The starting design is a nanobody of 114 residues that sits against a mostly helical patch on thiamine-phosphate synthase from a Gammaproteobacteria bacterium. Every structure and binding effect described here is computed, not measured.

Target: MNLKGIYAITDDALLAERNIAEVIESVLQAGISMLQYRGKSGSKSLKLEQSSEILDLCQLYDVPLIINDDLPLCKTIGAHGIHLGDEDENLQEARLRLGNEAIIGVTCHSSLQAAIAAEEAGADYIAFGRFYPSKTKPEAPKAHIHILREAQAMLSVPIVAIGGINAENGAALITAGADMLAVVHSVFGTSEISANTKRLVDLFRP

Starting nanobody: QVQLVESGGGLVQAEGSLRLSCLVSGDVNWDGMKGWYRQAPGKQREFVARIGRSGSLLYADSVRGRFTISKDNSKKTLYLQMGSLQPEDTAVYYCRLIDEEIYWGQGTQVTVSS

Modelled complex:
């Protein structure tokens, strides 16, 4: 599995007043490498419709769709994979239910030991964060950039970096060892979705 | 119980046409997203065309310009008009309706001979 590039993650609030199909297609056309559906609000039927619509678009662009947390939804729509949090000890169950071809990712926050354990348990990628603070929420530092170099030396699976990433600060994480940059707000929280997504994607060009 | 029944499949020569129908019955919200998918032997089921809740249309690149999806709300029937058929269009075609659940039909075979 060769996961490299921009990993866009949806946010219900940032998409609430937008045409989801148009937004997602703009992001896919800009050249992202992976997309996560993160549906926290709304009814079961709304989540089913949104994720199915997004999956159809992802298939047209040959981009994997990852479902956040919700194993039944992932299985039901036939998404390409699932992302599990550190509270979800369900990696083995997800593998059993989804099979060997499914992409399973795990949140490891700032713990290299958690990432090593997740890889040994069969994760296809691991995620570290949060690297940069949010403007709307002051936060203590959670992940030090050195963890990416250490993880690159110790792990065989792709490394995803997340938290406060934008086109100005993302290159440092790539240089430090991140294979993918996971982005929410810099993609979906702007009026210039296509242009800003392209700027992020261009961080991975030589 | 909700039931989706495809019909209109069969054997057709290349460059020919077929019209698939999917009759939806039972206690289901017809306004949901509806579409056609297909599965060729040895391959994964793939998207063909759909009508969104807002009426928006989406087609796979491989069928754009050749296939037309439509519906008849009074008959609760979804259609796929397939033109300029090629051997690579050979597959089992499934209709799908999303309401509070995902409903699939049993499928109808389309075989395009050269």
């Amino acid at each position: 599995m060769n996961l490299k590039g921009i990993y866009a993650i949806t946010d219900d609030a940032l998409l609430a007043e937008r045409n989801i199909a148009e937004v997602i297609e703009s992001v896919l056309q800009a050249g992202i490498s992976m997309l996560q559906y993160r549906g926290k609000s709304g009814s079961k039927s709304l989540k089913l419709e949104q994720s199915s619509e997004i999956l159809d678009l992802c298939q047209l662009y040959d981009v994997p769709l990852i479902i956040n947390d919700d194993l039944p939804l992932c299985k039901t729509i036939g998404a390409h994979g699932i992302h599990l949090g550190d509270e979800d000890e369900n990696l083995q169950e997800a593998r059993l239910r989804l099979g060997n071809e499914a992409i399973i990712g795990v949140t490891c926050h700032s713990s290299l030991q958690a990432a090593i354990a997740a890889e040994e348990a069969g994760a296809d990628y691991i995620a570290f964060g949060r690297f940069y603070p949010s403007k709307t929420k002051p936060e203590a530092p959670k992940a030090h950039i050195h963890i990416l170099r250490e993880a690159q030396a110790m792990l065989s699976v792709p490394i995803v970096a997340i938290g406060g990433i934008n086109a100005e600060n993302g290159a440092a994480l790539i240089t430090a060892g991140a294979d993918m940059l996971a982005v929410v707000h810099s993609v979906f929280g702007t009026s210039e979705i296509s242009a800003n997504t392209k700027r992020l994607v261009d961080l991975f060009r030589p | 119980q909700v039931q989706l029944v495809e019909s209109g499949g069969g054997l057709v020569q290349a460059e020919g046409s077929l019209r698939l129908s999917c009759l939806v019955s039972g206690d289901v919200n017809w306004d949901g997203m509806k579409g056609w998918y297909r599965q060729a032997p040895g391959k994964q089921r793939e998207f063909v065309a759909r009508i969104g809740r807002s009426g928006s249309l989406l087609y796979a690149d491989s069928v754009r310009g050749r296939f037309t999806i439509s519906k008849d709300n009074s008959k609760k029937t979804l259609y796929l008009q397939m033109g300029s058929l090629q051997p690579e269009d050979t597959a089992v075609y499934y209709c799908r309706l999303i309401d509070e659940e995902i409903y699939w039909g049993q499928g109808t075979q389309v075989t395009v001979s050269s």

Residues are numbered sequentially along each chain, without antibody numbering. The binder's R53, R50 and R96 form salt bridges with the target's E49, E53 and D56, respectively, and the binder's Y37 hydrogen-bonds to that same aspartate. Around these polar pairs, the binder's M33, F47, L58, I98 and I102 rest against the target. This is the first working design.

Problem: In the binder's CDR3, I98 lies against the target's L48, and I102 against its L48, T76 and I77. What do I98R and I102W do?

Solution: They are predicted to destabilize the complex greatly and are dropped. No reliable bound arrangement emerges. A charge and a bulky ring may both fit poorly on this largely nonpolar patch, though their effects cannot be separated.

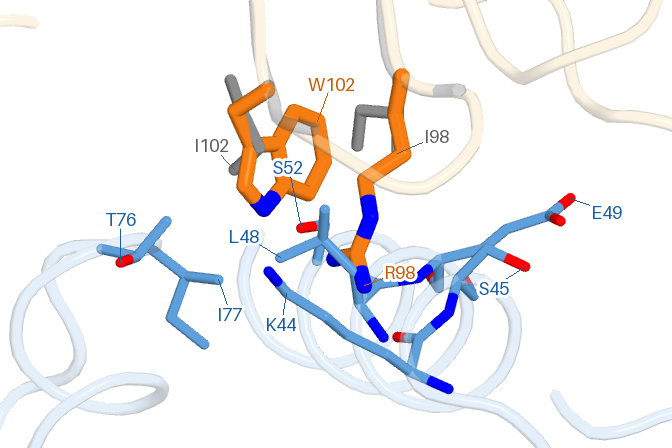
I102W and I98R laid onto the earlier pose near the target's L48, T76 and I77, with old side chains gray, new ones orange and target residues blue. The close-ups each come from a single predicted structure, whose polar contacts are dashed; some don't hold up in repeat predictions, and the text doesn't count them.

Problem: In CDR2, R53 lies along the target's E49 and pairs with its charge, while L58 meets the target's L57. How does a candidate with R53K and L58Q fare?

Solution: It comes out behind and is set aside. K53 keeps the salt bridge but not the packing, Q58 only grazes the target's E25 and L57, and the binder's M33 loses the target's S52. Charge alone apparently cannot replace a close fit.

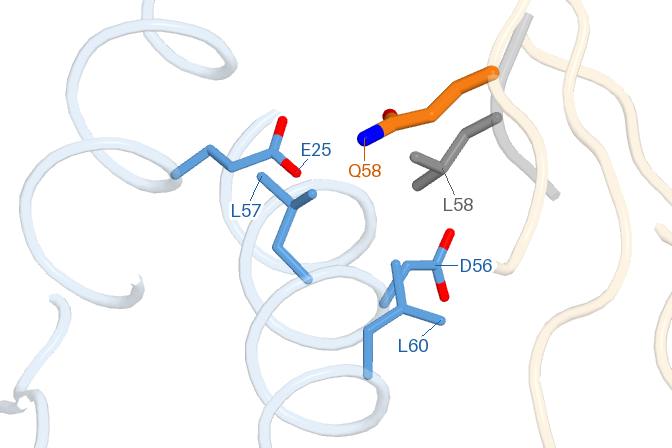
L58Q with the target's E25, D56, L57 and L60.

Problem: What if R53K, at the bridge to the target's E49, comes with L58Y beside the target's L57 and I102F beside its L48, T76 and I77?

Solution: A much weaker binder is expected, so the working design stays. The candidate cannot be placed with confidence. Aromatic rings may be too large where aliphatic side chains sat, and the lysine may contribute.

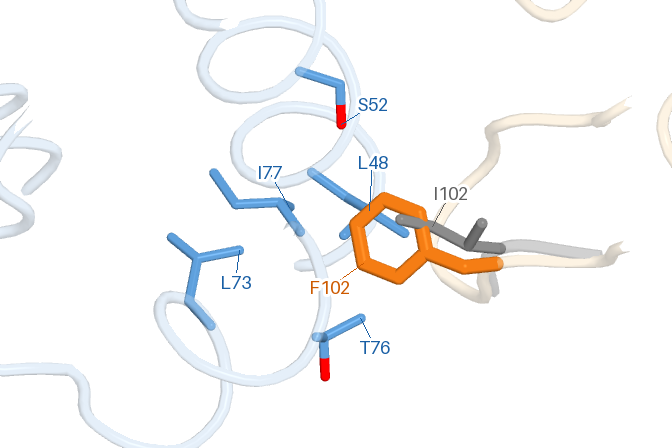
I102F laid onto the earlier pose near the target's L48, T76 and I77.

Problem: The binder's G52, in CDR2, has no steady contact, and I98 touches the target's L48. What follows from G52S and I98V?

Solution: The pair is predicted to boost binding and enters the working design. The new serine brushes the target's E53, and V98 still reaches L48, although the binder's F47 and R50 lose packing against the target's L60 and E53, respectively. A hydroxyl near an acid and a smaller hydrophobe could each help.

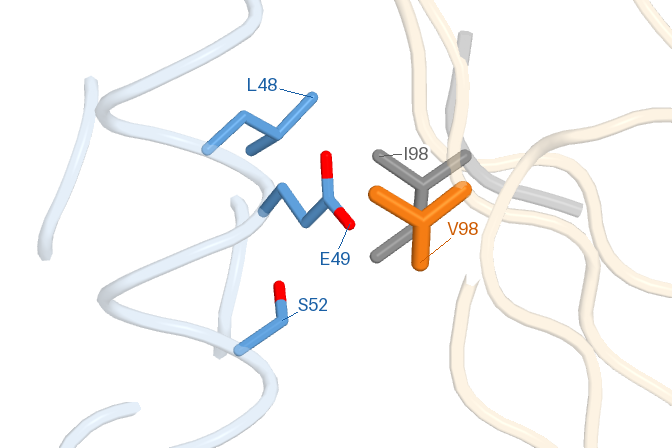
I98V with the target's L48, E49 and S52.

Problem: N29 and W30 in CDR1 make no lasting contact, and D99 in CDR3 skims the target's S45 and L48. What is the effect of N29D, W30M and D99A?

Solution: This candidate comes out ahead in the prediction, and all three changes are kept. Contacts at those positions stay the same, but V98 now also meets the target's S52. Removing an acid near an acidic helix may help, though the contacts explain little.

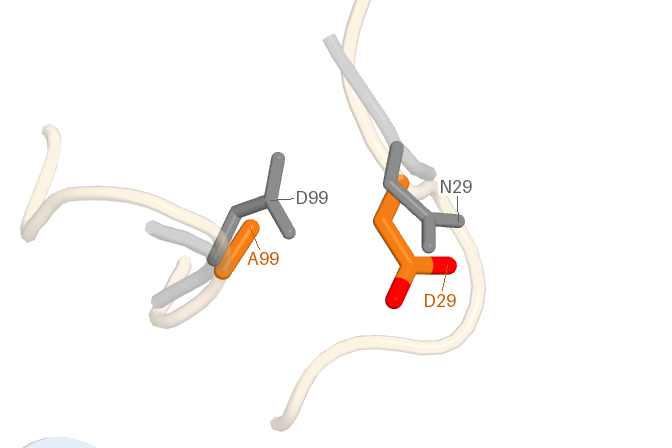
D99A and N29D, with no target residue close enough to be drawn.

Problem: The binder's S52 lightly touches the target's E53, and R53 bridges to its E49. How do S52M and R53W compare?

Solution: They are predicted to diminish binding sharply and are discarded. The modelled placement becomes unreliable, plausibly because large nonpolar groups now face glutamates that had polar partners.

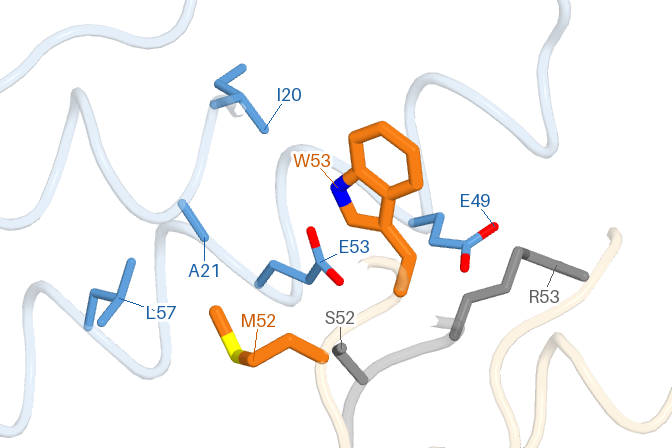
R53W and S52M near the target's E49, E53 and L57.

Problem: L58 now rests on the target's L57 and L60, and R96 in CDR3 pairs with its D56. What happens with L58F and R96T?

Solution: The candidate falls far behind in the prediction and is not kept. It has no dependable binding geometry. Threonine lacks the reach and charge for the salt bridge, and phenylalanine may crowd the target's leucines.

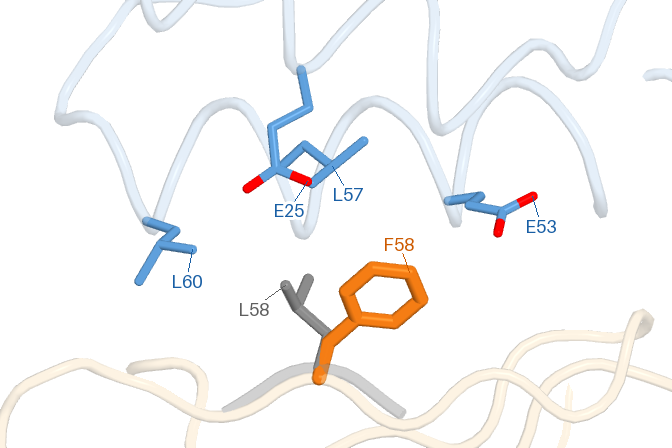
L58F laid onto the earlier pose near the target's L57 and L60.

Problem: The binder's R53, R96 and E101 form salt bridges with the target's E49, D56 and K44, respectively. What comes of R53V, R96S and E101Y?

Solution: The complex is predicted to be strongly destabilized, and the changes are dropped. No trustworthy pose is found. Every replacement is neutral, so lost charge pairing is the likely cause, with each position's share unknown.

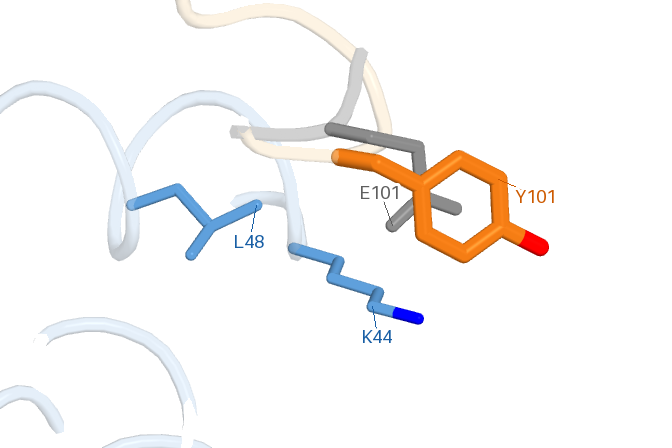
E101Y with the target's K44 and L48.

Problem: Neither V28 in CDR1 nor S54 in CDR2 touches the target steadily. What do V28T and S54D bring?

Solution: A stronger binder is expected, and this becomes the working design. T28 still has no steady contact, and D54 just reaches the target's loop residue N19. Elsewhere, F47 regains the target's L60, and R50 settles against its E53, adding a hydrogen bond to that backbone, while E101 loses the target's K44. The benefit may come indirectly from a better-seated CDR2.

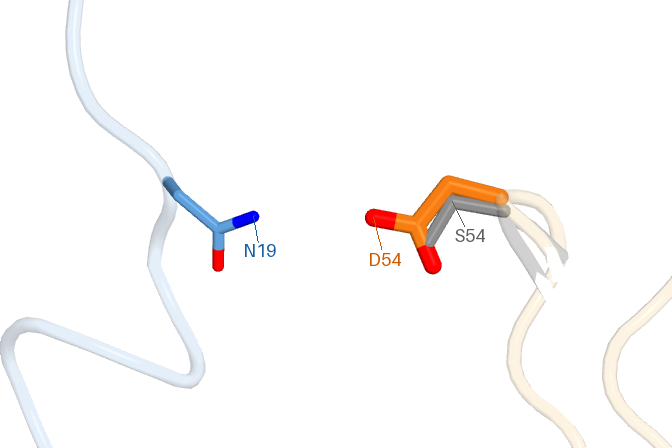
S54D with the target's N19.

Problem: The binder's S52 now hydrogen-bonds to the target's E53, and V98 fits against the target's L48, E49 and S52. What if S52G and V98I restore the original residues?

Solution: Predicted binding drops steeply, so serine and valine stay. G52 has no steady contact, and I98 misses the target's S52. R50 loses its bond to the E53 backbone and a salt bridge it had formed with D56, and R53 no longer lies along E49. One or both of the replaced residues probably help seat these arginines.

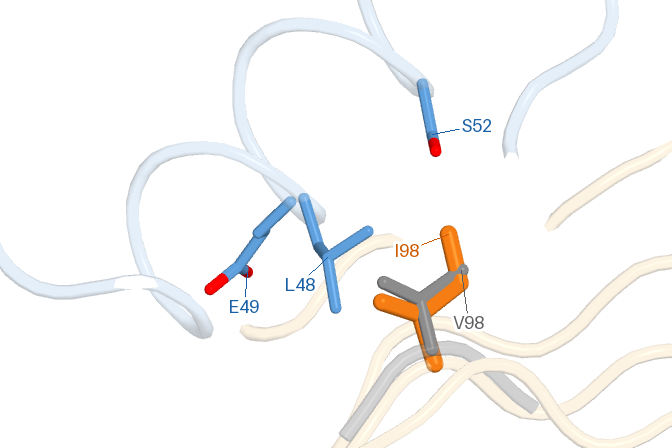
V98I with the target's L48, E49 and S52.

Problem: Y59 in CDR2 grazes the target's L60, and A99 grazes its S45 and L48. Do Y59Q and A99L make a difference?

Solution: They are predicted to diminish binding and are left out. Both new residues make the same light contacts as before, so the contacts do not explain the loss.

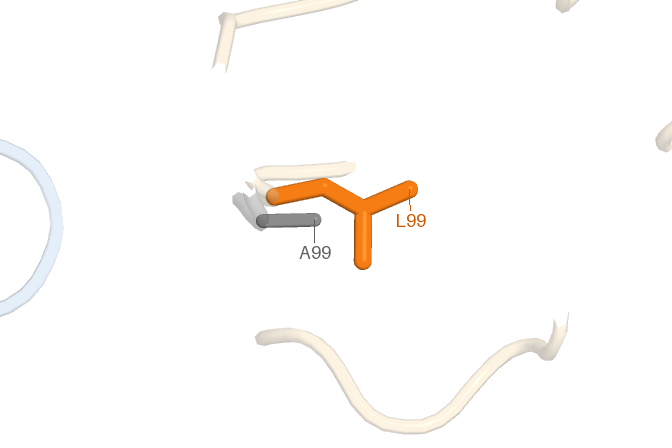
A99L, with no target residue close enough to be drawn.

Problem: R50 engages the target's E53, including its backbone, and D56, while R53 engages its E49. How do R50Y and R53Q fare?

Solution: The candidate is expected to be a far weaker binder and is passed over. Its position on the target is uncertain. Tyrosine and glutamine can form hydrogen bonds, but neither offers the positive charge this row of acids seems to favor.

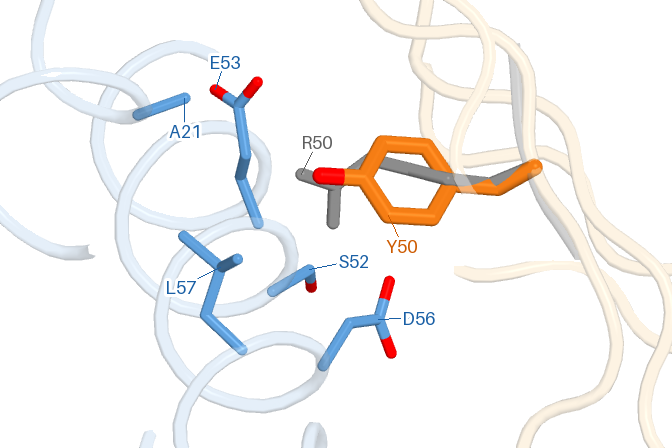
R50Y laid onto the earlier pose near the target's E53 and D56.

Problem: R96 pairs with the target's D56, and V98 nestles against the target's L48, E49 and S52. What results from R96Q and V98N?

Solution: They are predicted to destabilize the complex markedly, leaving the working design as it is. Q96 holds no steady contact. N98 keeps L48 and hydrogen-bonds to the target's S52 but loses E49. That bond seemingly cannot repay the lost salt bridge and packing.

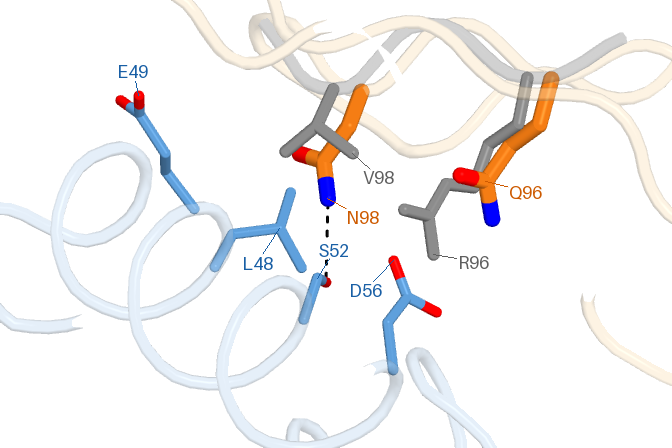
V98N and R96Q with the target's L48, E49, S52 and D56.

Problem: With R53 bridging to the target's E49 and L58 lying on its L57 and L60, what do R53M and L58I do?

Solution: This candidate comes out far behind and is not carried forward. M53 lies against the target's E49 and Q50 without a salt bridge, and I58 leaves the leucines, only skimming the target's A21 and E53. Charge may matter at the first position and branching at the second.

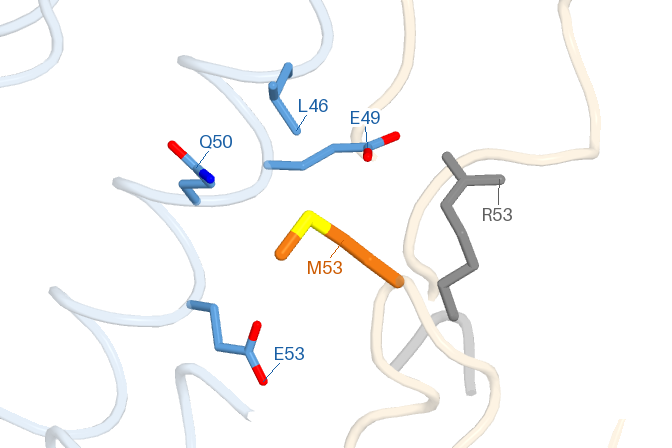
R53M with the target's L46, E49, Q50 and E53.

Problem: D54 brushes the target's N19, and R96 bridges to its D56. What is the outcome of D54T and R96G?

Solution: A large loss of binding is predicted, and neither change is kept. No convincing bound pose appears. Removing the arginine side chain is the likelier cause, since D54 makes so little contact, but neither is tested alone.

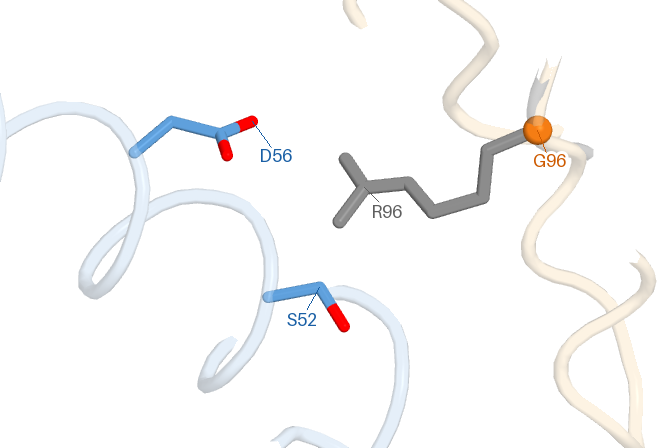
R96G laid onto the earlier pose near the target's S52 and D56.

Problem: L58 meets the target's L57 and L60, R96 its D56, and V98 its L48, E49 and S52. Where do L58W, R96Q and V98A lead?

Solution: The candidate trails by a wide margin in the prediction and is dropped. It cannot be positioned reliably. Added bulk at 58, lost charge at 96 and reduced packing at 98 could all contribute.

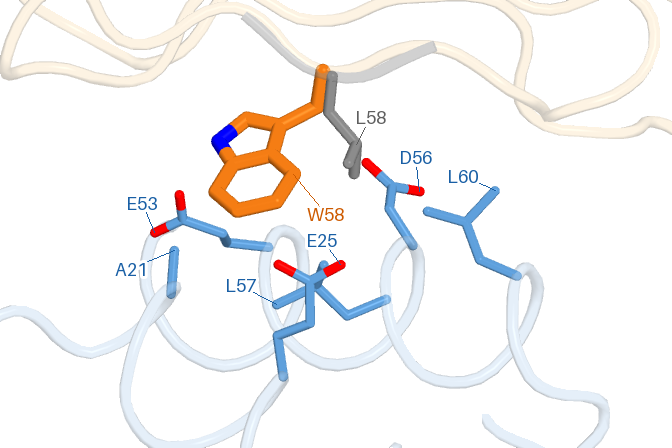
L58W near the target's E25, L57 and L60.

The best design overall is the last working design, carrying V28T, N29D, W30M, G52S, S54D, I98V and D99A. It is expected to be a much stronger binder than the start, and its interface is modelled with confidence.

Final nanobody: QVQLVESGGGLVQAEGSLRLSCLVSGDTDMDGMKGWYRQAPGKQREFVARISRDGSLLYADSVRGRFTISKDNSKKTLYLQMGSLQPEDTAVYYCRLVAEEIYWGQGTQVTVSS

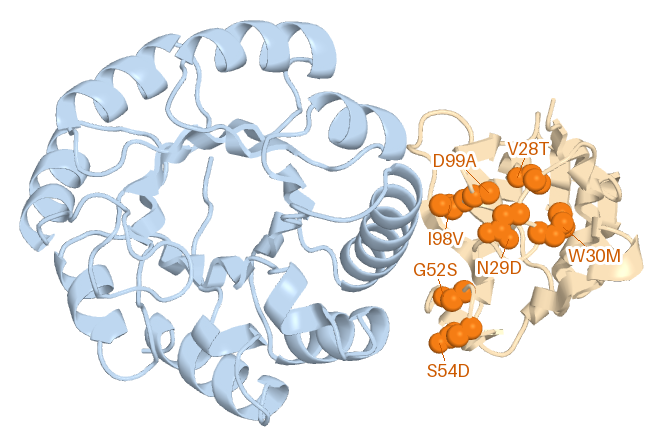
The whole final complex, with the target pale blue, the binder pale orange and side chains that differ from the start as orange spheres.

The predictions favor a binder that meets the target's E49, E53 and D56 with arginines at 53, 50 and 96, supported by a serine at 52 that hydrogen-bonds to E53. They favor modest aliphatic side chains alongside: leucine at 58 for the target's L57 and L60, valine at 98 for its L48, E49 and S52, and isoleucine at 102 for its L48, T76 and I77. The binder's M33, Y37 and F47 also carry the interface but are never varied.

Because changes always come in groups, these preferences are inferences. The predictions argue against replacing the arginines, putting aromatic rings at 58 or 102, or making 58 or 98 polar. Room for improvement seems to lie in small adjustments around those anchors and at the edge of the interface.